The target is a membrane protein from Alphaproteobacteria, possibly a single domain of it: MVAHGNQRNKWRREAFIEAYGPGRFTIGDRVINGALLVLPDRWIPLDVAKFDHLDEDILTAIKPLMDGLDILLIGTGASMALIPGYVREWALAAHMSMDPMDSGAAARTFNVLLSEERRVAALLFPV

The starting antibody Fv, with heavy (H:) and light (L:) chains each numbered sequentially: VH: EVQLVESGGGLVQPGGSLRLSCAASGYISENSEMHWVRQAPGKGLEWVGMIDPYDGDTRFNPNFKDRFTISADTSKNTAYLQMNSLRAEDTAVYYCATDRGGLQFLYYWGQGTLVTVSS VL: DIQMTQSPSSLSASVGDRVTITCKSSQSIYYSEYKSNLLAWYQQKPGKAPKLLIYWAKNLKSGVPSRFSGSGSGTDFTLTISSLQPEDFATYYCQQSYDTPWTFGQGTKVEIK

Modelled complex:
């Protein structure tokens, strides 16, 4: 629920990933350039271009959003990348089952799990 | 690494106009908000307003709404603060700052540019 | 508008002292979509831009020394410096980002005793 008087327009209400391609994802009627966090009912853009530029400030900021979720899909770009230890430790601390894969696979898997009403999030980096 | 550089400050007479620029270098998400914050000499920080460059949406501190406008040129990674009907109390250092995507805190700051309004 | 009130407006302290600064908002700044209180703390030295120290009340920005910490909830927030260092003499501002206009506290100047 959006708080009354809140003028932030970054909180988006659509979660189903319609399309993906180089540099972008499509959710609903919107094209999003860059990385994003997708939750069951919303998404938030992230100010990081590539998976290897992910930092602790981003991870710390999104940790509270993992409450009540079980699965975190990580779409690392065009191909699956190795997950650094600090990301694995972060996921463990957030009580999330972490599944890395290429971003296309992550987007498709997210949609399937969402349609099955699973408690899933996806951290997606564009191809 | 991200750098924000303000420019366009200077001396202006009361009633005059001035346009400030904030040029960003490095990666900033097109969904990051661009903010202006000012500080009068010896005083605290005052939020002026912001623009979301994705859709051009702006928000202002009501104290400036009718005199100041904010715009952006995404092709140049630059935001602008247009200040009209300037008053002596508008004398301040003007900072630009950005959030980290949708995360709503001012992570990157420029060095500031001084605007002096004197009669 | 949400008013942010800092206390004290200035203080004098010695290196090694524990320093606390409080910030009160005129209404709750808890934002349910982020499950966080939308309060930041900034440090500013004379002639320099502010630097972010703490975001969302309690999260230490990377690279900021661990002697800084933030706490509080609802309307009452605290910045703590556990053992003051020479480089910590500065002015500190709290700021809410819950609703526009975004507002800052009036600042707390920390001076050497």
């Amino acid at each position: 629920m959006v708080a009354h008087g809140n003028q932030r327009n970054k909180w988006r209400r659509e979660a189903f990933i319609e399309a993906y391609g180089p540099g972008r994802f499509t959710i609903g009627d919107r094209v999003i350039n860059g990385a994003l966090l997708v939750l069951p009912d919303r998404w938030i853009p992230l100010d990081v271009a590539k998976f290897d530029h992910l930092d602790e400030d981003i991870l710390t900021a999104i940790k509270p959003l993992m409450d009540g979720l079980d699965i975190l899909l990580i779409g690392t770009g065009a191909s699956m990348a190795l997950i650094p230890g600090y990301v694995r430790e972060w996921a463990l601390a957030a009580h999330m089952s972490m599944d890395p894969m290429d971003s296309g696979a992550a987007a498709r898997t997210f949609n399937v799990l969402l349609s099955e009403e699973r408690r899933v999030a996806a951290l997606l980096f564009p191809v | 690494e991200v750098q924000l550089v303000e420019s366009g400050g200077g001396l202006v007479q009361p009633g005059g106009s001035l346009r400030l620029s904030c040029a960003a270098s490095g990666y900033i998400s097109e969904n990051s908000e661009m903010h202006w914050v000012r500080q009068a000499p010896g005083k605290g920080l005052e939020w002026v307003g912001m623009i979301d460059p994705y859709d051009g949406d702006t928000r202002f501190n009501p104290n400036f709404k009718d005199r100041f406008t904010i715009s952006a040129d995404t092709s140049k990674n630059t935001a602008y603060l247009q200040m009209n009907s300037l008053r002596a109390e508008d004398t301040a250092v003007y900072y630009c700052a950005t959030d980290r995507g949708g995360l709503q805190f001012l992570y990157y700051w420029g060095q500031g540019t001084l605007v002096t309004v004197s009669s | 508008d949400i008013q942010m009130t800092q206390s004290p407006s200035s203080l004098s302290a010695s290196v090694g002292d524990r320093v606390t600064i409080t910030c009160k908002s005129s209404q709750s700044i808890y934002y349910s979509e982020y499950k966080s209180n939308l309060l930041a703390w900034y440090q500013q030295k004379p002639g320099k831009a502010p630097k972010l120290l703490i975001y969302w009340a309690k999260n230490l920005k990377s690279g900021v020394p661990s002697r800084f910490s933030g706490s509080g909830s609802g309307t009452d927030f605290t910045l703590t410096i556990s053992s003051l260092q020479p480089e910590d003499f500065a002015t500190y501002y709290c700021q809410q980002s819950y609703d526009t206009p975004w507002t800052f506290g009036q600042g707390t100047k920390v001076e050497i005793k």

Every structure here was predicted and every binding outcome was inferred from those predictions, so nothing was measured.

The first mutant was H:R59N + L:Y31N + L:S32T. In the starting design, which served as the template, H:Arg59 hydrogen-bonded to Gln7 of the target (target residues carry no prefix), L:Tyr31 grazed Trp11, and L:Ser32 had no stable contact. Computed binding hardly changed, so the template was kept. H:Asn59 only brushed His4, neither new light-chain residue engaged the target, and a backbone hydrogen bond from H:Gly102 to Pro45 disappeared. The bond to Gln7 was probably dispensable.

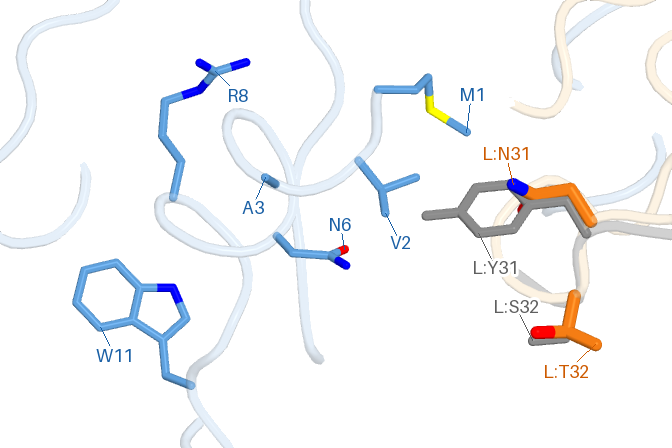
L:Y31N + L:S32T near target Ala3, Asn6, Arg8 and Trp11, with old side chains in gray, new ones in orange and target residues in blue. These views use one predicted model apiece and draw its polar contacts as dashes; only those that persist from model to model count as bonds in the text.

Next came H:S32A + H:D52E + H:G102I. H:Ser32 and H:Asp52 had lightly touched Asp47 and Asn9, respectively, while H:Gly102 made its backbone bond to Pro45. The calculation showed no clear preference, and the edits were set aside. In a shifted pose, H:Ile102 lay against Ile44, Ala61, Ile62 and Leu65, while the other new residues made only glancing contacts. The added hydrophobic packing may have offset lost bonds to Pro45 and Asp47, although the edits' effects could not be separated.

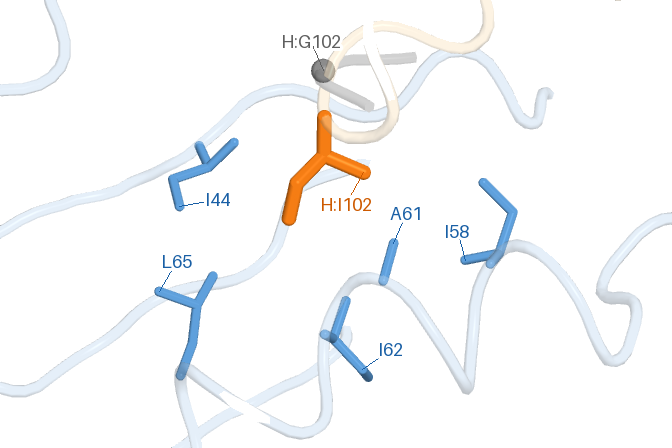
H:G102I among target Ile44, Ile58, Ala61, Ile62 and Leu65, with the old binder superposed on the new pose.

H:G101Y replaced a CDR-H3 glycine that skimmed Pro45 and Asp47. Computed binding went down. The tyrosine contacted Leu46, Ile58 and Ala61 and hydrogen-bonded to Asp47, but the binder moved, separating H:Ser29 from Asp47 and H:Tyr27 from Val48. Making room for the ring probably cost more than its contacts returned.

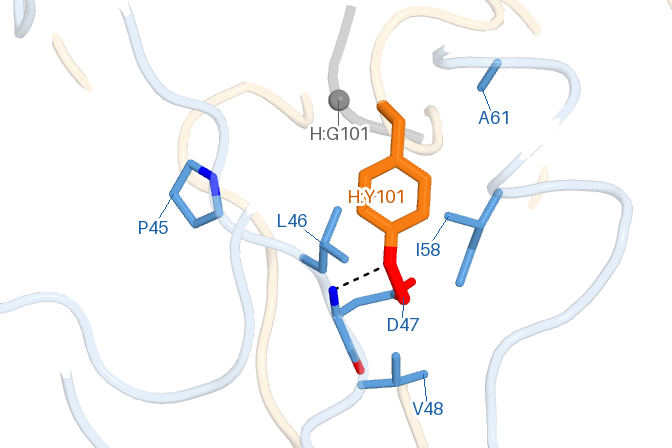
H:G101Y with target Leu46, Asp47, Ile58 and Ala61, the old binder overlaid on the new pose.

L:S36Y changed a CDR-L1 serine that just reached Pro64. The calculation strongly disfavored it. No reliable binding arrangement emerged, so there were no new contacts to interpret. One possibility is that the aromatic ring was too bulky for the space the serine had occupied.

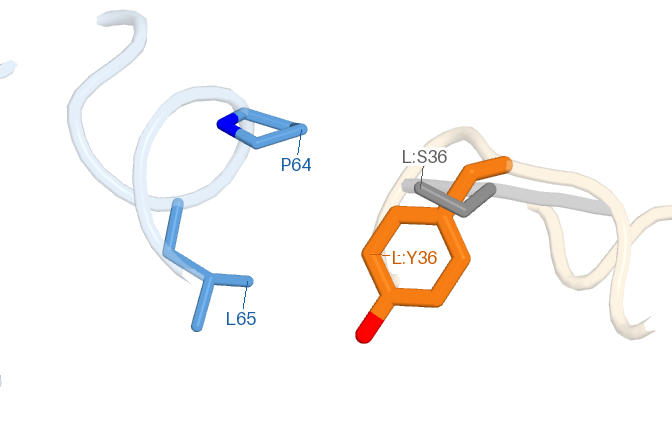
L:S36Y beside target Pro64 and Leu65, with the mutant superposed on the template's pose.

L:S62V altered a CDR-L2 serine whose backbone hydrogen-bonded to Asp57. Computed binding went up, and this mutant became the template. Valine kept the backbone bond and added packing against Glu56 and Asp57. Elsewhere, H:Asn31 gained bonds to the backbones of Ala35 and Leu46, and H:Glu33 formed a salt bridge with Arg8, though some bonds to Asp47 were lost. Even acidic residues offer carbon atoms for a nonpolar neighbor to cover, which plausibly explains the gain.

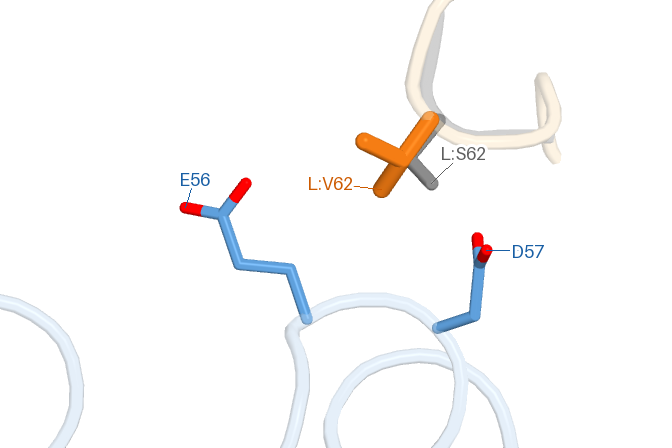
L:S62V next to target Glu56 and Asp57.

H:G102E returned to the glycine whose backbone paired with that of Pro45. Computed binding dropped sharply. The glutamate preserved that bond and rested against Pro45, while L:Asp99 lost a bond to the Gly5 backbone. Isoleucine had been tolerated here alongside other edits, so the likelier problem was charge rather than size alone. A carboxylate near a hydrophobic surface gives up water with little compensation.

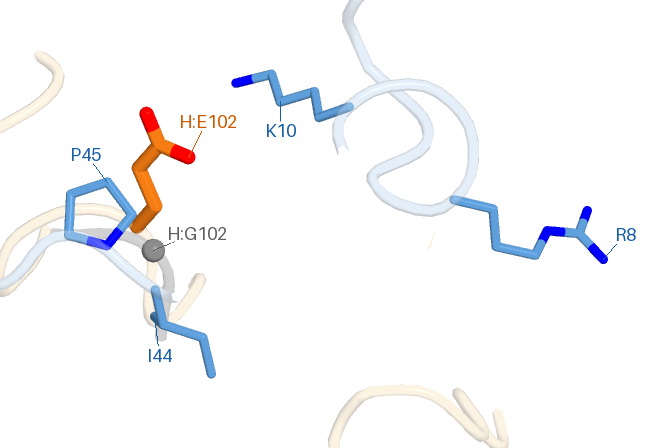
H:G102E with target Arg8, Lys10, Ile44 and Pro45.

H:Y107H exchanged a tyrosine that both leaned on Asp57 and hydrogen-bonded to it. The mutant was heavily disfavored by the calculation. Histidine scarcely reached Asp57, and the bonds from H:Asn31 to Ala35 and from L:Asp99 to Gly5 disappeared. The smaller, more polar ring apparently could not reproduce the tyrosine's packing.

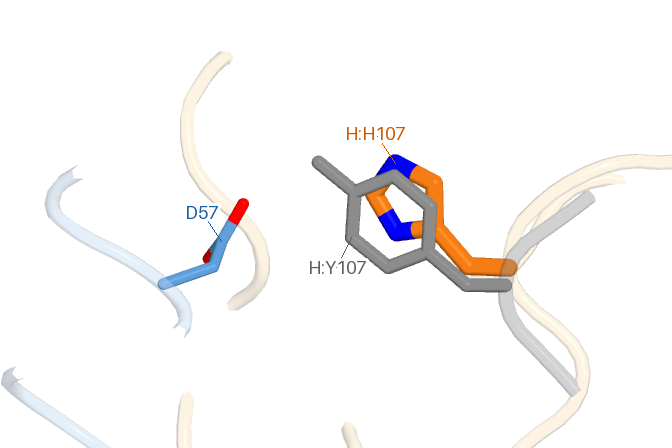
H:Y107H beside target Asp57.

L:N59S shortened a CDR-L2 residue that rested against Thr60. Computed binding fell. Serine kept only marginal contact with the threonine, and H:Asn31 lost its bonds to Ala35 and Leu46. The asparagine's extra reach probably helped seat this loop on the target helix.

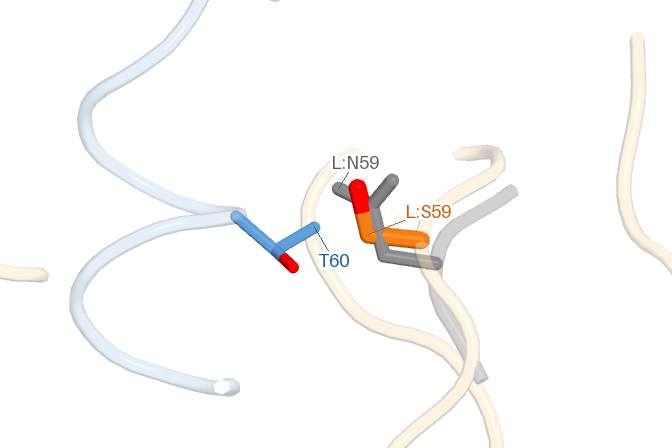
L:N59S beside target Thr60.

L:E33Q neutralized a glutamate whose backbone hydrogen-bonded to Arg42. The calculation disfavored the change. Glutamine nevertheless kept that bond and added hydrogen bonding and packing with the same arginine, so the local contacts did not explain the result. Losing a longer-range attraction between opposite charges may have contributed.

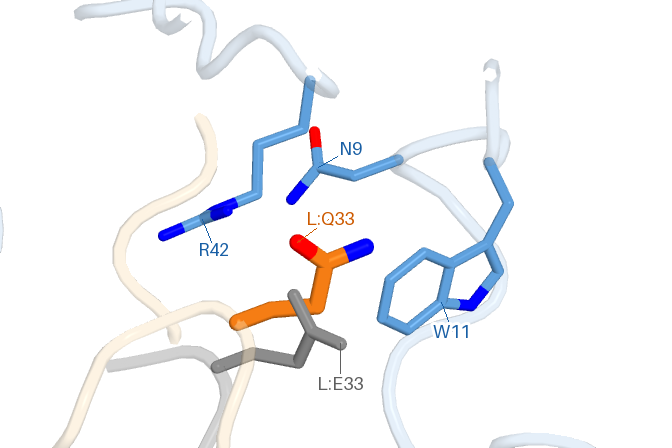
L:E33Q with target Asn9, Trp11 and Arg42.

L:Y34T removed an aromatic ring that lay against Ile44. Computed binding stayed about level, and the template was retained. Threonine contacted Pro64 instead, in an altered pose where CDR-H1 gave up contacts with Asn33 and gained others with Leu46 and Asp47. These exchanges may have roughly cancelled.

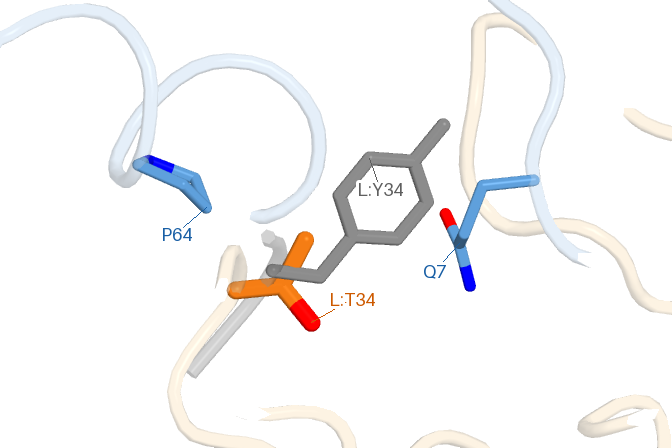
L:Y34T with target Gln7 and Pro64, the old binder superposed on the new pose.

H:Y108L replaced a tyrosine that made only glancing contact with Asp47. Computed binding went down steeply. Leucine had no persistent contact, and neighboring H:Tyr107 switched its hydrogen bond from Asp57 to Asp47. H:Asn31 also lost its bonds to Ala35 and Leu46. H:Tyr108 may therefore have supported the shape of CDR-H3, a role that requires little direct contact with the target.

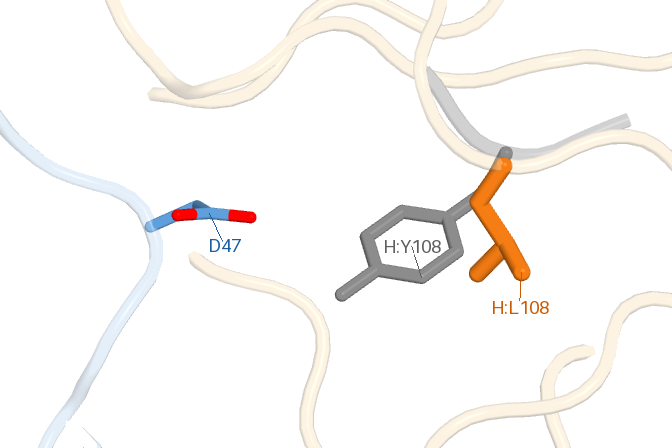
H:Y108L near target Asp47.

H:S29R + H:Y107N + L:K35I changed three loops at once. H:Ser29 had sat against Asp47, H:Tyr107 had held Asp57, and L:Lys35 had lain along Pro64 while bonding to the Asp67 backbone. The calculation strongly disfavored the combination and could not place it on the target with confidence. Losing the H:Tyr107 ring was a reasonable suspect, given the histidine result, but no single edit could be blamed.

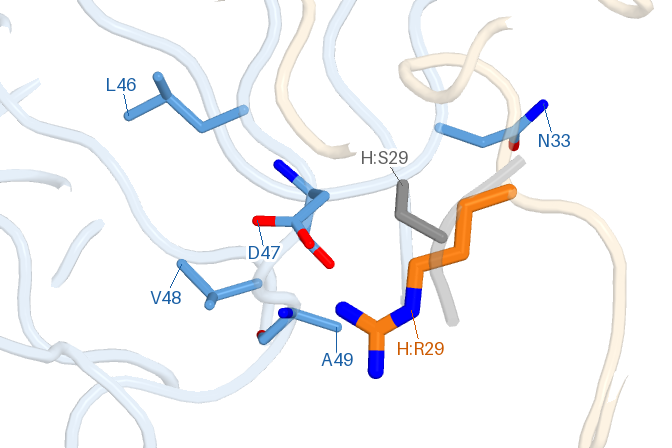
H:S29R with target Asn33, Leu46, Asp47, Val48 and Ala49, the mutant overlaid on the template's pose.

L:Y98A trimmed a CDR-L3 tyrosine that brushed Gln7. It was favored by the calculation and joined L:S62V in the template. Alanine made no lasting contact, but H:Leu103 gained packing against Ala61, so removing the ring may have let CDR-H3 settle more closely. The bonds from H:Asn31 to Ala35 and from L:Asp99 to Gly5 vanished here too, suggesting that their loss alone had not caused the earlier declines.

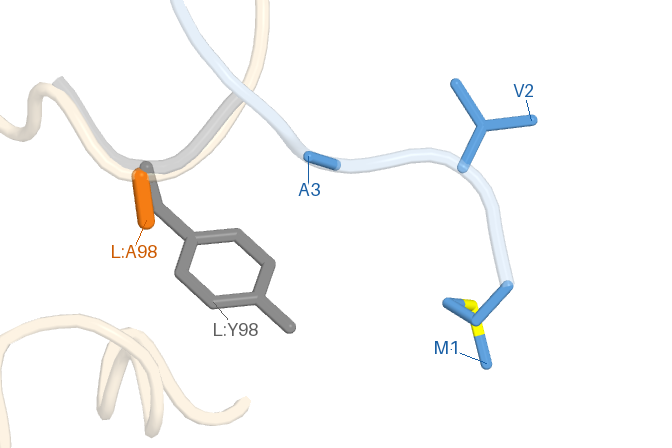
L:Y98A with target Met1, Val2 and Ala3.

H:S32A + L:Y31Q + L:Y34M followed. In the template, H:Ser32 grazed Arg8 and Asp47, L:Tyr31 rested on Ala3, and L:Tyr34 contacted Ile44 and hydrogen-bonded to Asn9. Computed binding rose, and all three edits were carried forward. The pose shifted, with H:Ala32 against Asp47, L:Met34 against Ile44 and L:Gln31 free of stable contact. H:Ser29 gained a bond to Asp47 and H:Tyr27 reached His53, while L:Lys35 lost its bond to Asp67. A closer fit around Asp47 may have helped, but the credit belonged to the set, especially as H:S32A had already appeared in a neutral combination.

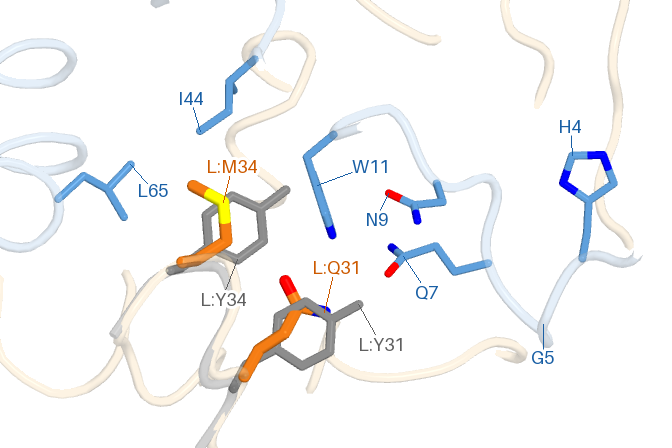
L:Y31Q + L:Y34M with target Gln7, Asn9, Trp11, Ile44 and Leu65.

H:Y107F removed the hydroxyl from the tyrosine that packed against and hydrogen-bonded to Asp57. Computed binding was essentially unchanged, and the template kept tyrosine. Phenylalanine preserved the packing without the bond, and L:Lys35 regained its bond to Asp67. Taken with the histidine mutant, this suggested that the six-membered ring mattered more than the hydroxyl.

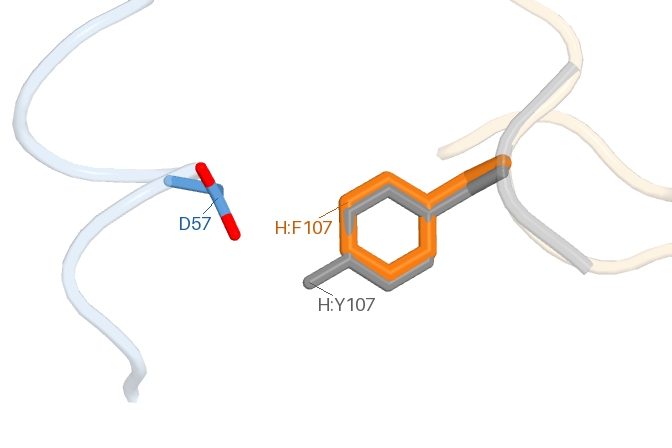
H:Y107F next to target Asp57.

H:D57W replaced the binder's own aspartate in CDR-H2, which lay against target Arg8 in a salt bridge. The calculation neither favored nor disfavored it, and the edit was not kept. Tryptophan found no steady partner. The salt bridge was probably worth little, as is common when water competes for both charges.

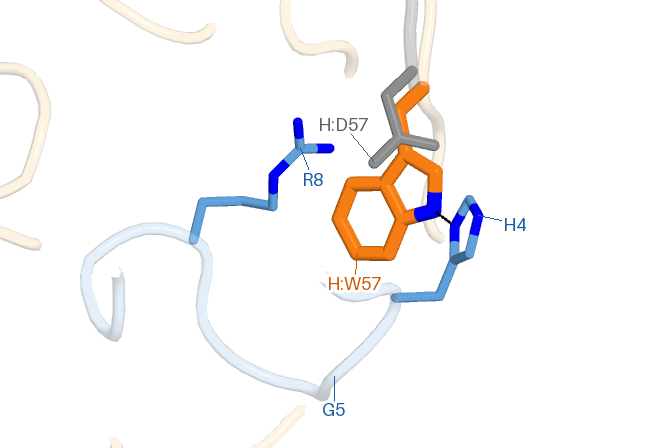
H:D57W with target His4, Gly5 and Arg8.

H:Y27I changed the CDR-H1 tyrosine resting on His53. Computed binding held steady, leaving the template as it was. Isoleucine contacted the same histidine, while H:Asn31 gained a bond to the Asn33 backbone and H:Arg100 lost one to that of Asp47. An aliphatic side chain seemed to serve about as well as an aromatic one here.

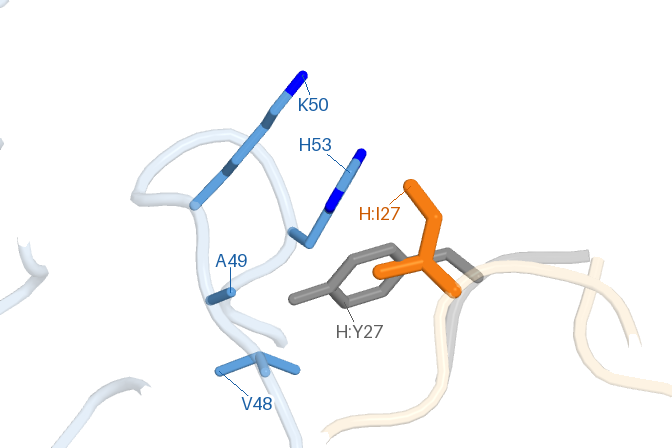
H:Y27I with target Val48, Ala49, Lys50 and His53.

The best design overall carried H:S32A + L:Y31Q + L:Y34M + L:S62V + L:Y98A. The calculation favored it over the start by a large margin, and its interface was predicted with confidence.

Its sequence was: VH: EVQLVESGGGLVQPGGSLRLSCAASGYISENAEMHWVRQAPGKGLEWVGMIDPYDGDTRFNPNFKDRFTISADTSKNTAYLQMNSLRAEDTAVYYCATDRGGLQFLYYWGQGTLVTVSS VL: DIQMTQSPSSLSASVGDRVTITCKSSQSIYQSEMKSNLLAWYQQKPGKAPKLLIYWAKNLKVGVPSRFSGSGSGTDFTLTISSLQPEDFATYYCQQSADTPWTFGQGTKVEIK

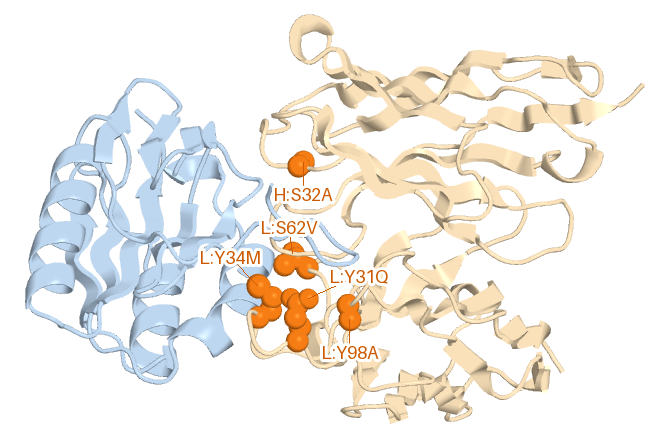
The final complex, with the target in pale blue, the binder in pale orange and the side chains that differ from the start as orange spheres.

Taken together, the predictions favored a binder that covered the target's helical stretch from Glu56 to Leu65 and the adjoining segment from Ile44 to Asp47. Around target Asp57 they favored a tyrosine or phenylalanine at H:107 and a small branched nonpolar residue, valine, at L:62. At Thr60 they preferred the reach of asparagine to serine at L:59. H:Leu103, L:Tyr55 and L:Trp56 covered the surface around Ala61, while H:Arg100 paired with Asp47 and Asp55 and H:Asn31 bonded to the target backbone, though none of these five was varied. Small residues at H:29 and H:32 sat against Asp47, and methionine at L:34 covered Ile44, but their individual contributions were not isolated.

The predictions also favored alanine over tyrosine at L:98, and keeping glutamate at L:33 and tyrosine at H:108. They left some freedom at H:27 and H:57. They argued against bulky rings at H:101 and L:36, a negative charge at H:102, and a smaller polar side chain at H:107.